Researcher: What surface does this nanobody cover on its target, a bacterial PIN domain-containing protein?

The target sequence is MDKVFLDANVLFSVAYGSKGLRKFWKLQEKGKLILFTSNYAVNEAKRNLATNEQVIFLEKILQKVCVYQASLPDLPLPELLPPKDMPILKAAIACEATHLVTGDIKHFGLLFGKTILGVKIVTPKQYLEEK

The starting nanobody is QGQLVESGGGLVQPGGSLRLSCADAGDTLEILRMAWYRQAPGKERELVARIASSGRTEYADFVKGRFTISRDNAKSTLYLQMNSLKPEDTAMYYCARTSLDRRVRRASIYWGQGTRVTVSA

Structure prediction before any mutation:
Amino acid sequence: MDKVFLDANVLFSVAYGSKGLRKFWKLQEKGKLILFTSNYAVNEAKRNLATNEQVIFLEKILQKVCVYQASLPDLPLPELLPPKDMPILKAAIACEATHLVTGDIKHFGLLFGKTILGVKIVTPKQYLEEK
Amino acid sequence: QGQLVESGGGLVQPGGSLRLSCADAGDTLEILRMAWYRQAPGKERELVARIASSGRTEYADFVKGRFTISRDNAKSTLYLQMNSLKPEDTAMYYCARTSLDRRVRRASIYWGQGTRVTVSA
């Protein structure tokens, strides 16, 4: 069973209007995966949304996502590669996610496409094409 | 919500062994993973070993085969067998549990109070 951890940019894109990314929720409804995110990612996505309607829609889709709560900065993890400060990856590792799904390949740099402490870092397109 | 209670720490000579225990009393939430962390004076808390609900284990590089994490599901107890201890292993050792409550769709990490390990000649 895949545990799919959604980065803030994925949450933002769905709330902004992406229809293709809604397939993650459809796969969960079919029992093919479990969706996770963190309160840090939720707050980042909300900060970047432009309208109240988008924020309301984000809250609706989050009702079906398992949100990892809390002390992300206080949970130290091994430093594997720059950049050093990766709260989303730390949360995914702490939840034993199988995948971290992100559209921000620049942020992850050399980590993109790798498996870090059990978490494979992929784009939404890469994940959905294999399912 | 369960309580995590560590035990088994103490003073030991270099090269010695200790077995740490973490009793997980009363919590019925789904466990995503359990882990041991340590914190030496003046340093950040760091992962020592973890065991996922699948039974998969991983160890920090500094462990180098000296420690073994295990869990007894019947006793709801997490263990860390520590062999070939070095002065560098001196730290407070903490048990941690990441749990999932599917009803409210919330995952959280829970910490024990810690047990002290001192390795000195």
């Amino acid at each position: 069973m895949d545990k799919v951890f959604l980065d803030a940019n994925v949450l933002f894109s769905v709330a902004y209007g992406s229809k293709g990314l809604r397939k993650f929720w459809k796969l969960q409804e079919k029992g093919k995966l479990i969706l996770f995110t963190s309160n840090y990612a939720v707050n980042e996505a909300k900060r970047n949304l432009a309208t109240n309607e988008q924020v309301i829609f984000l809250e609706k889709i989050l009702q079906k996502v398992c949100v990892y709560q809390a002390s992300l900065p206080d949970l130290p993890l091994p430093e594997l590669l720059p950049p050093k400060d990766m709260p989303i990856l730390k949360a995914a590792i702490a939840c034993e996610a199988t995948h971290l799904v992100t559209g921000d390949i620049k942020h992850f740099g050399l980590l993109f496409g790798k498996t870090i402490l059990g978490v494979k870092i992929v784009t939404p397109k890469q994940y959905l094409e294999e399912k | 919500q369960g309580q995590l209670v560590e035990s088994g720490g103490g003073l030991v000579q270099p090269g010695g062994s200790l077995r740490l225990s973490c009793a997980d009393a009363g919590d019925t939430l789904e466990i995503l993973r359990m882990a041991w962390y340590r914190q030496a004076p003046g340093k950040e808390r760091e992962l020592v070993a973890r065991i996922a609900s699948s039974g998969r284990t991983e160890y920090a590089d500094f462990v180098k085969g000296r420690f073994t994490i295990s869990r007894d599901n019947a006793k709801s107890t997490l263990y860390l067998q520590m062999n070939s201890l070095k002065p560098e292993d001196t730290a407070m050792y903490y048990c941690a549990r990441t749990s999932l409550d599917r009803r409210v769709r919330r995952a959280s990490i829970y910490w024990g109070q810690g047990t002290r390990v001192t390795v000195s000649a």

Modeller: It covers a patch where the target's strand residues Phe36, Cys66 and Tyr68 meet the helical Ala94 and Cys95, flanked by loops carrying Leu75, Glu96 and Leu117. The nanobody's CDR3 loop lies along the strands, while CDR1 and CDR2 reach target Glu96. Numbering is sequential along each chain, not an antibody scheme. All structures and binding outcomes here are computed, not measured. Each mutant is made from and compared with the best design so far, called the reference.

Researcher: Would you keep the nanobody's Ala52Met edit or drop it?

Modeller: Drop it; predicted binding suffers badly. Ala52 in CDR2 rests against target Glu96, and with methionine the nanobody has no reliable placement. The longer side chain may not fit so close to the target.

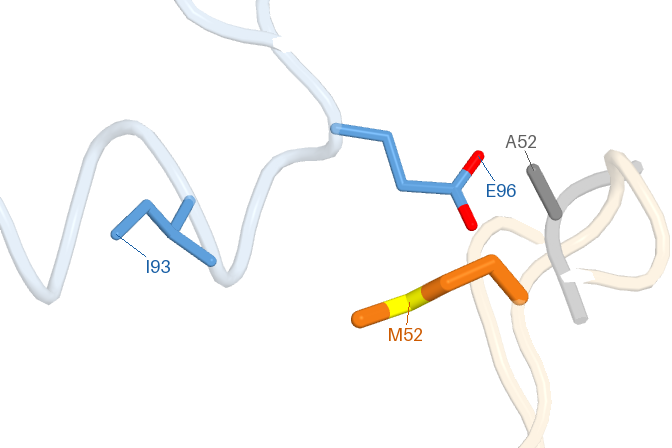
Ala52Met near target Ile93 and Glu96, with the old side chain gray, the new one orange and target residues blue. These views use one predicted model apiece and draw its polar contacts as dashes; a bond that most other predictions lack is treated as absent in the text.

Researcher: Is the Leu100Tyr mutant worse at binding than the reference?

Modeller: Yes, it is predicted to be far worse. Leu100 in CDR3 lies against target Phe36 and Cys66, whereas the mutant's position is uncertain. That nonpolar spot may suit leucine better than a larger ring with a hydroxyl.

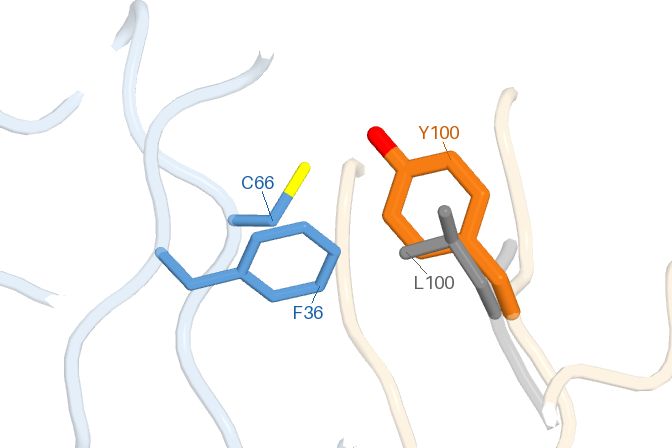
Leu100Tyr overlaid on the reference pose, with target Phe36 and Cys66.

Researcher: Would one anticipate Ala107Trp binding less well?

Modeller: Yes, much weaker binding is expected. Ala107 in CDR3 touches target Tyr68, and its backbone hydrogen-bonds to the backbones of target Val67 and Gln69. Tryptophan yields no convincing complex, perhaps because its bulk holds the chains apart.

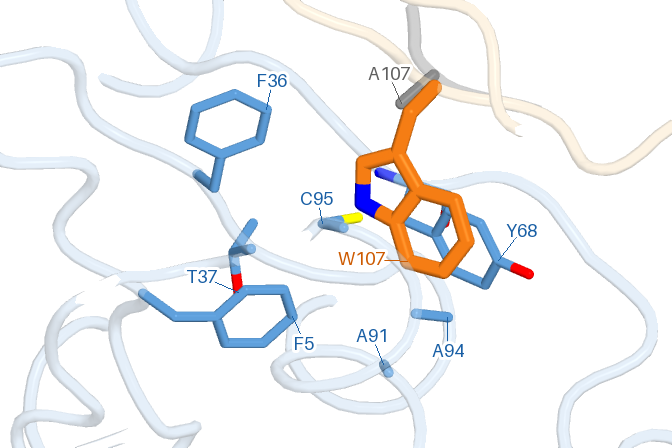
Ala107Trp overlaid on the reference pose, near target Phe36, Tyr68 and Cys95.

Researcher: Does Asp101Tyr with Arg105Gly leave binding unchanged?

Modeller: No, modelled binding falls sharply. In CDR3, Asp101 has no consistent contact, but Arg105 lies along target Lys64, Val65 and Cys66 and hydrogen-bonds to the target backbone at Gln63 and Val67. The mutant cannot be placed reliably. Losing arginine's packing is a plausible cause, though the edits are not separated.

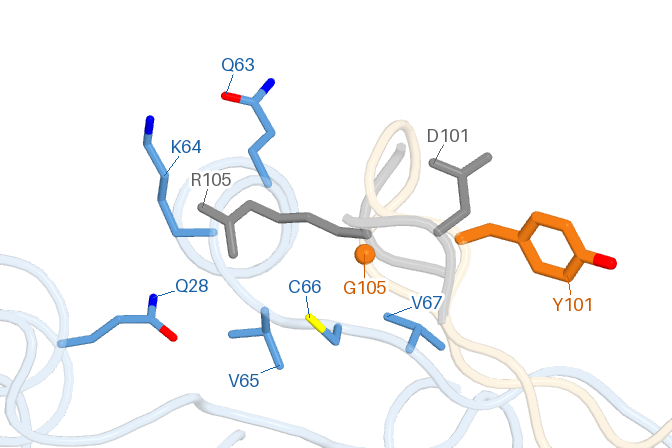
Asp101Tyr and Arg105Gly overlaid on the reference pose, with target Gln28 and Gln63 through Val67.

Researcher: Would you keep or drop Ala107Arg with Ser108Asp?

Modeller: Drop it; computed binding is far poorer. Ala107 sits against target Tyr68, while its neighbour Ser108 only grazes target Tyr68 and Gln69. No clear binding mode remains. Partly burying new charges could be costly, but either edit could be responsible.

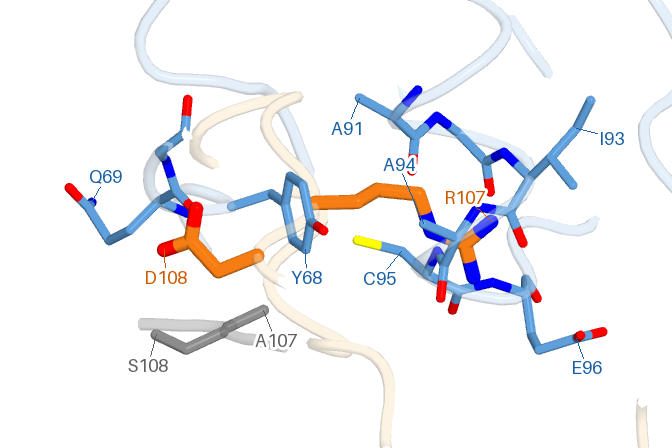
Ala107Arg and Ser108Asp overlaid on the reference pose, near target Tyr68, Gln69 and Cys95.

Researcher: Is Arg105Gln on its own worse than the reference?

Modeller: Yes, predicted binding is much worse. Arginine's contacts along target Gln63 to Val67 give way to an uncertain arrangement. Glutamine is shorter and ends in a polar amide, so it may offer that stretch too little packing surface.

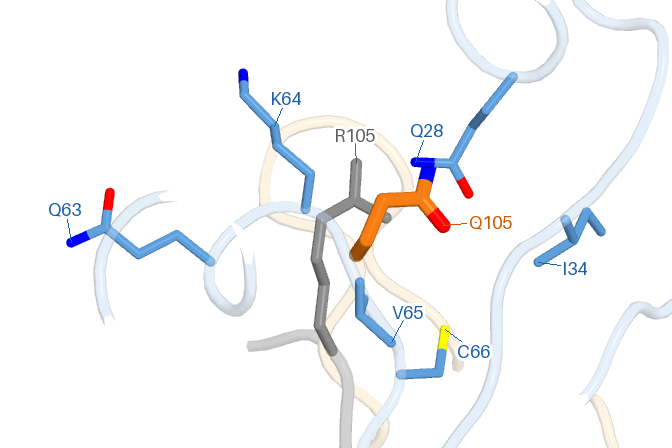
Arg105Gln beside target Gln63, Lys64, Val65 and Cys66.

Researcher: Would you expect Ala107Phe to bind less well?

Modeller: Yes, far weaker binding is expected. Where alanine fits against target Tyr68, phenylalanine gives no dependable pose. Its ring is nonpolar, like much of this patch, so size or shape is the likelier problem.

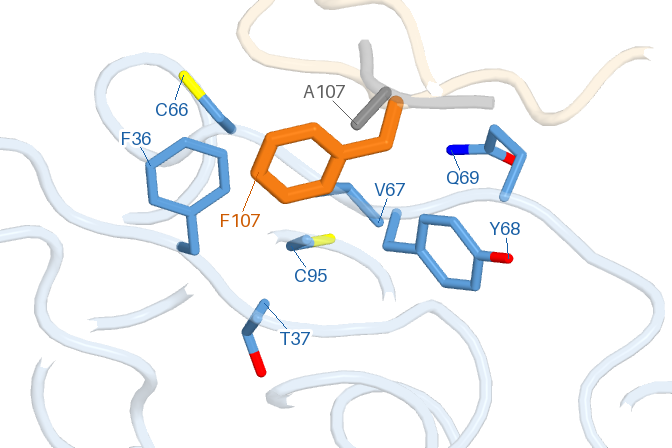
Ala107Phe overlaid on the reference pose, near target Phe36, Val67 and Tyr68.

Researcher: Does combining Ala52Ser with Ala107Phe leave binding where the reference has it?

Modeller: No, predicted binding drops steeply. The alanines touch target Glu96 and Tyr68 respectively, and their replacements' contacts cannot be established. Ala107Phe causes a large loss alone, so this says little about serine.

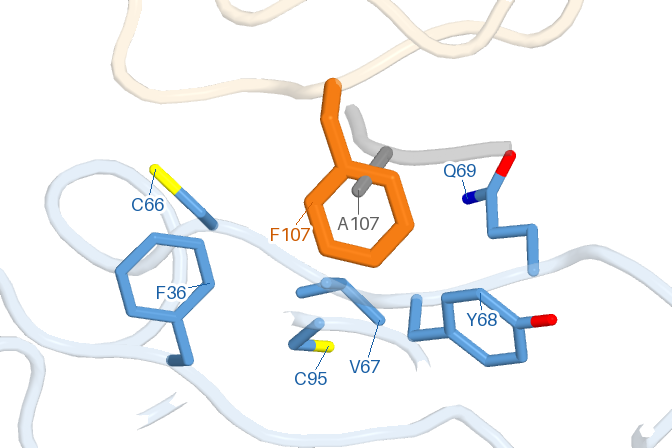
Ala107Phe among target Phe36, Cys66, Tyr68 and Cys95.

Researcher: Would you keep Arg106Tyr?

Modeller: No, drop it; modelled binding suffers greatly. Arg106 in CDR3 leans on target Gln69, and the mutant has no settled placement. A flexible side chain may suit that polar neighbour, but this modest contact does not explain so large a loss.

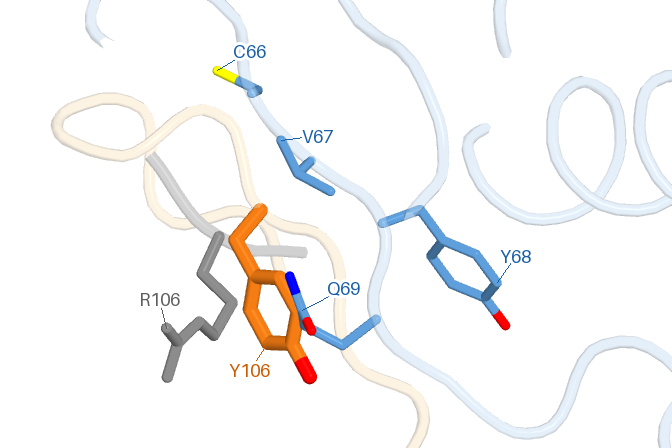
Arg106Tyr overlaid on the reference pose, with target Cys66 through Gln69.

Researcher: Is Glu58Leu with Arg105Ala worse at binding?

Modeller: Yes, far worse in the prediction. Glu58 in CDR2 touches target Leu117, and Arg105 covers target Lys64 to Cys66. The mutant's contacts are unresolved. Alanine would remove most of arginine's packing surface, although leucine may contribute to the loss too.

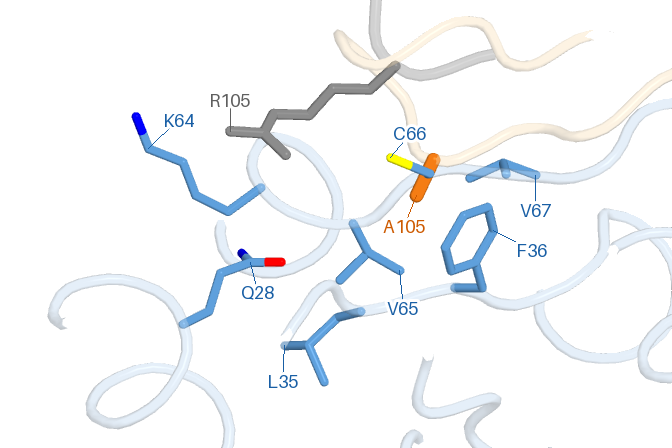
Arg105Ala overlaid on the reference pose, near target Lys64 through Val67.

Researcher: Would one anticipate weaker binding from Arg105Pro?

Modeller: Yes, it is predicted to be much weaker. Arg105 pairs its backbone with that of target Val67, while proline leaves no credible pose. Proline restricts the backbone, lacks an amide hydrogen and has little reach, any of which could matter.

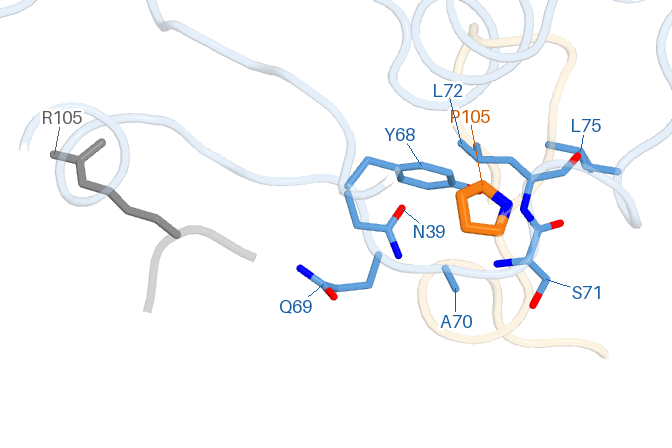
Arg105Pro overlaid on the reference pose, with target Asn39, Tyr68, Gln69 and Leu72.

Researcher: Do Leu32Phe and Ala107Arg together leave binding unchanged?

Modeller: No, computed binding goes down a long way. Leu32 in CDR1 contacts target Phe36 and Cys95, and Ala107 contacts target Tyr68. The mutant has no trustworthy placement. Both edits add bulk over the same patch, so either might crowd it.

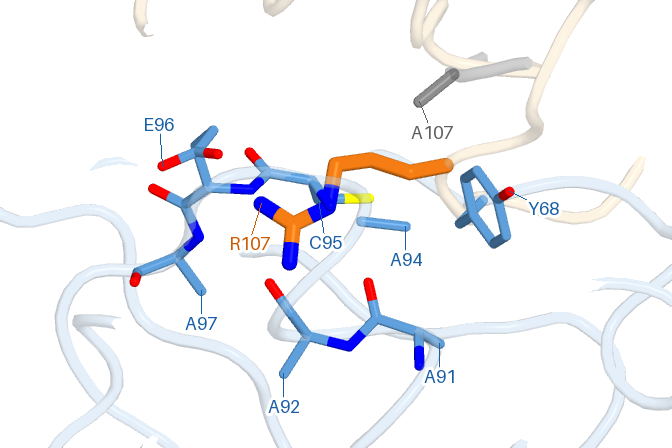
Ala107Arg overlaid on the reference pose, near target Tyr68, Ala94, Cys95 and Glu96.

Researcher: Keep or drop Arg105Thr with Ser108Met?

Modeller: Drop it; predicted binding is far weaker. Arg105 runs along target Lys64 to Cys66, and Ser108 merely brushes target Tyr68 and Gln69. Neither replacement can be located with confidence. Threonine may be too short, but methionine's effect is not isolated.

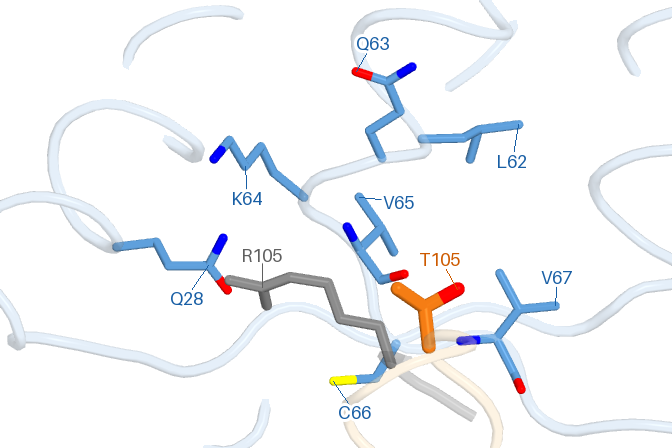
Arg105Thr overlaid on the reference pose, near target Gln63 through Val67.

Researcher: Is Leu32Ser with Arg105Lys worse than the reference?

Modeller: Yes, modelled binding is much worse, and no definite pose emerges. Serine would give up leucine's nonpolar contact with target Phe36 and Cys95. Lysine keeps the charge but may not reproduce arginine's hydrogen bond to target Gln63. Either could account for it.

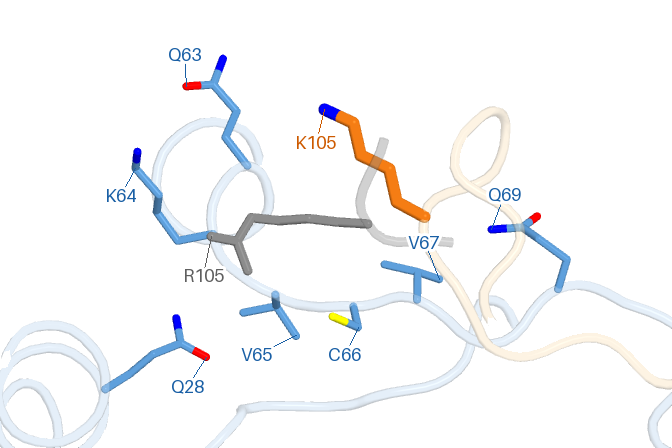
Arg105Lys overlaid on the reference pose, near target Gln63, Lys64 and Cys66.

Researcher: Would one anticipate Ala107Val binding less well?

Modeller: No, far better binding is predicted, and this mutant becomes the reference. Valine keeps the contact with target Tyr68 and adds target Phe36, although alanine's backbone hydrogen bonds no longer appear. Its compact, branched side chain plausibly fills space that alanine leaves empty and aromatic rings overfill.

The rest of the interface adjusts too. The nanobody's framework Tyr37 now touches target Pro73 and hydrogen-bonds to its backbone, nanobody Ile109 reaches target Leu72, and nanobody Arg106 leaves target Gln69.

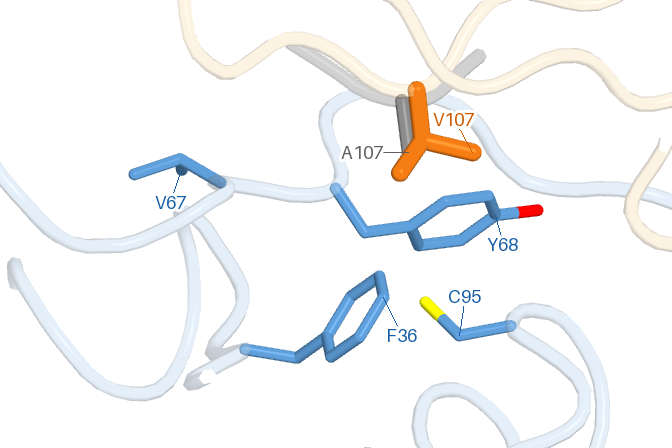
Ala107Val with target Phe36, Val67, Tyr68 and Cys95.

Researcher: With Val107 in place, does Arg33Tyr leave binding unchanged?

Modeller: No, predicted binding falls heavily. In this reference, Arg33 in CDR1 forms salt bridges with target Asp74 and Glu96 and rests against target Ala94. With tyrosine, the complex is poorly defined. A neutral ring cannot form those salt bridges, which suggests that positive charge matters here.

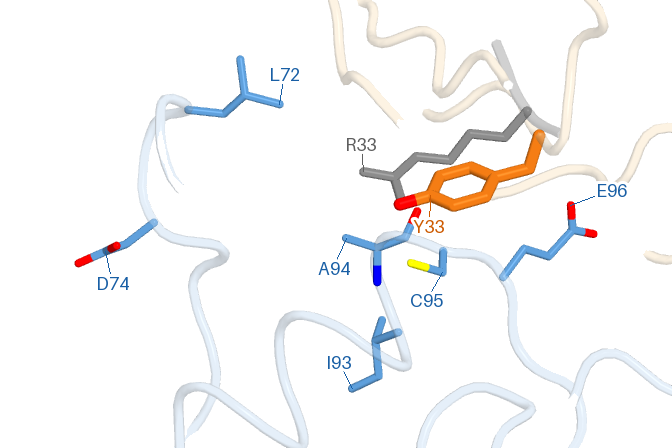
Arg33Tyr near target Asp74, Ile93, Ala94 and Glu96.

Researcher: Would you keep or drop Arg50Ile with Arg105Tyr?

Modeller: Keep it; predicted binding improves, and both edits join Val107 in the reference. Arg50 in CDR2 gives up a salt bridge with target Asp74, its partner in the Val107 design, and isoleucine only skims target Glu96. Tyr105 retains packing against target Lys64 and Cys66, without arginine's contact with target Val65 or backbone pairing with target Val67. Elsewhere, nanobody Arg33 gains a hydrogen bond to the backbone of target Ile93.

Tyrosine's broad ring may stand in for arginine's long side chain. Still, the contacts do not fully explain the gain, and neither edit can take the credit alone.

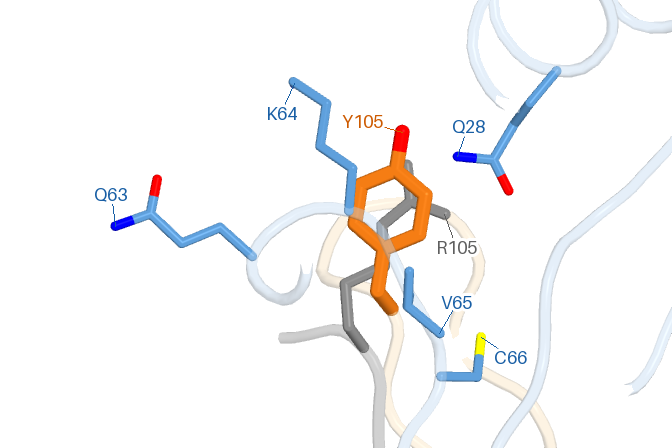
Arg105Tyr beside target Gln63, Lys64, Val65 and Cys66.

Researcher: Is Ile50Asn with Val107Gly worse than that reference?

Modeller: Yes, computed binding is far worse. Ile50 hardly meets target Glu96, whereas Val107 sits against target Phe36 and Tyr68. The mutant has no reliable pose. Glycine removes that side chain and may loosen the loop, a plausible cause, though asparagine could share the blame.

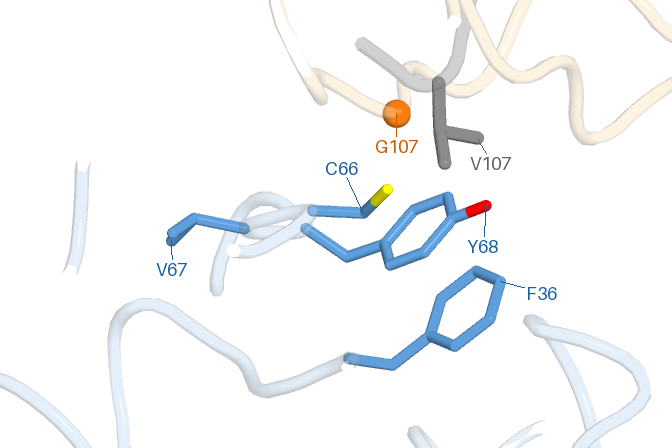
Val107Gly with target Phe36, Cys66, Val67 and Tyr68.

Researcher: Which design is best overall?

Modeller: The one carrying Arg50Ile, Arg105Tyr and Ala107Val. It is predicted to bind far better than the start, with moderate confidence in its interface.

Its sequence is QGQLVESGGGLVQPGGSLRLSCADAGDTLEILRMAWYRQAPGKERELVAIIASSGRTEYADFVKGRFTISRDNAKSTLYLQMNSLKPEDTAMYYCARTSLDRRVYRVSIYWGQGTRVTVSA

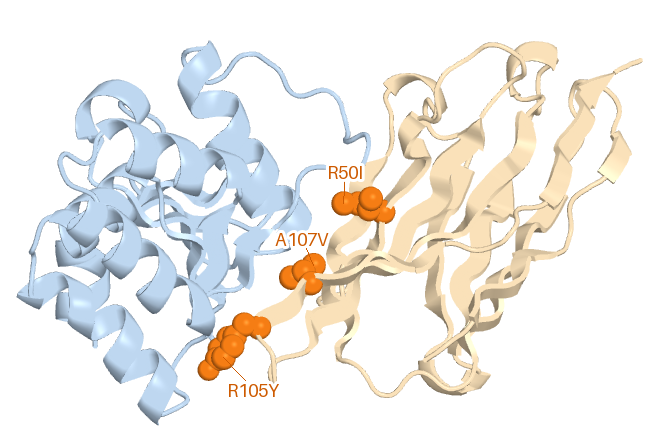
The final complex, with the target pale blue, the nanobody pale orange and the side chains from Arg50Ile, Arg105Tyr and Ala107Val as orange spheres.

Researcher: What does this target want from a binder?

Modeller: The predictions favor closely fitted nonpolar packing over the target's strands. The clearest case is nanobody position 107, where valine against target Phe36 and Tyr68 does far better than alanine, and aromatic rings do far worse. Leucine is favored over tyrosine at 100, where it finally meets target Ile34 and Phe36. Position 105 seems to need a long or broad side chain across target Lys64 and Cys66: arginine, or tyrosine in company with Ile50.

Around target Glu96, the predictions favor positive charge at nanobody position 33 and alanine over methionine at 52. In the final model, nanobody Arg56 also forms a salt bridge with that glutamate, and framework Tyr37, Leu47 and Trp111 cover the target loop from Leu72 to Leu75, though no edit probes these residues.

The predictions argue against bulky replacements at nanobody positions 52 and 107, tyrosine at 33, 100 or 106, and glutamine or proline at 105. Small residues at 105, and glycine or arginine at 107, also look best avoided, although that evidence comes only from paired edits.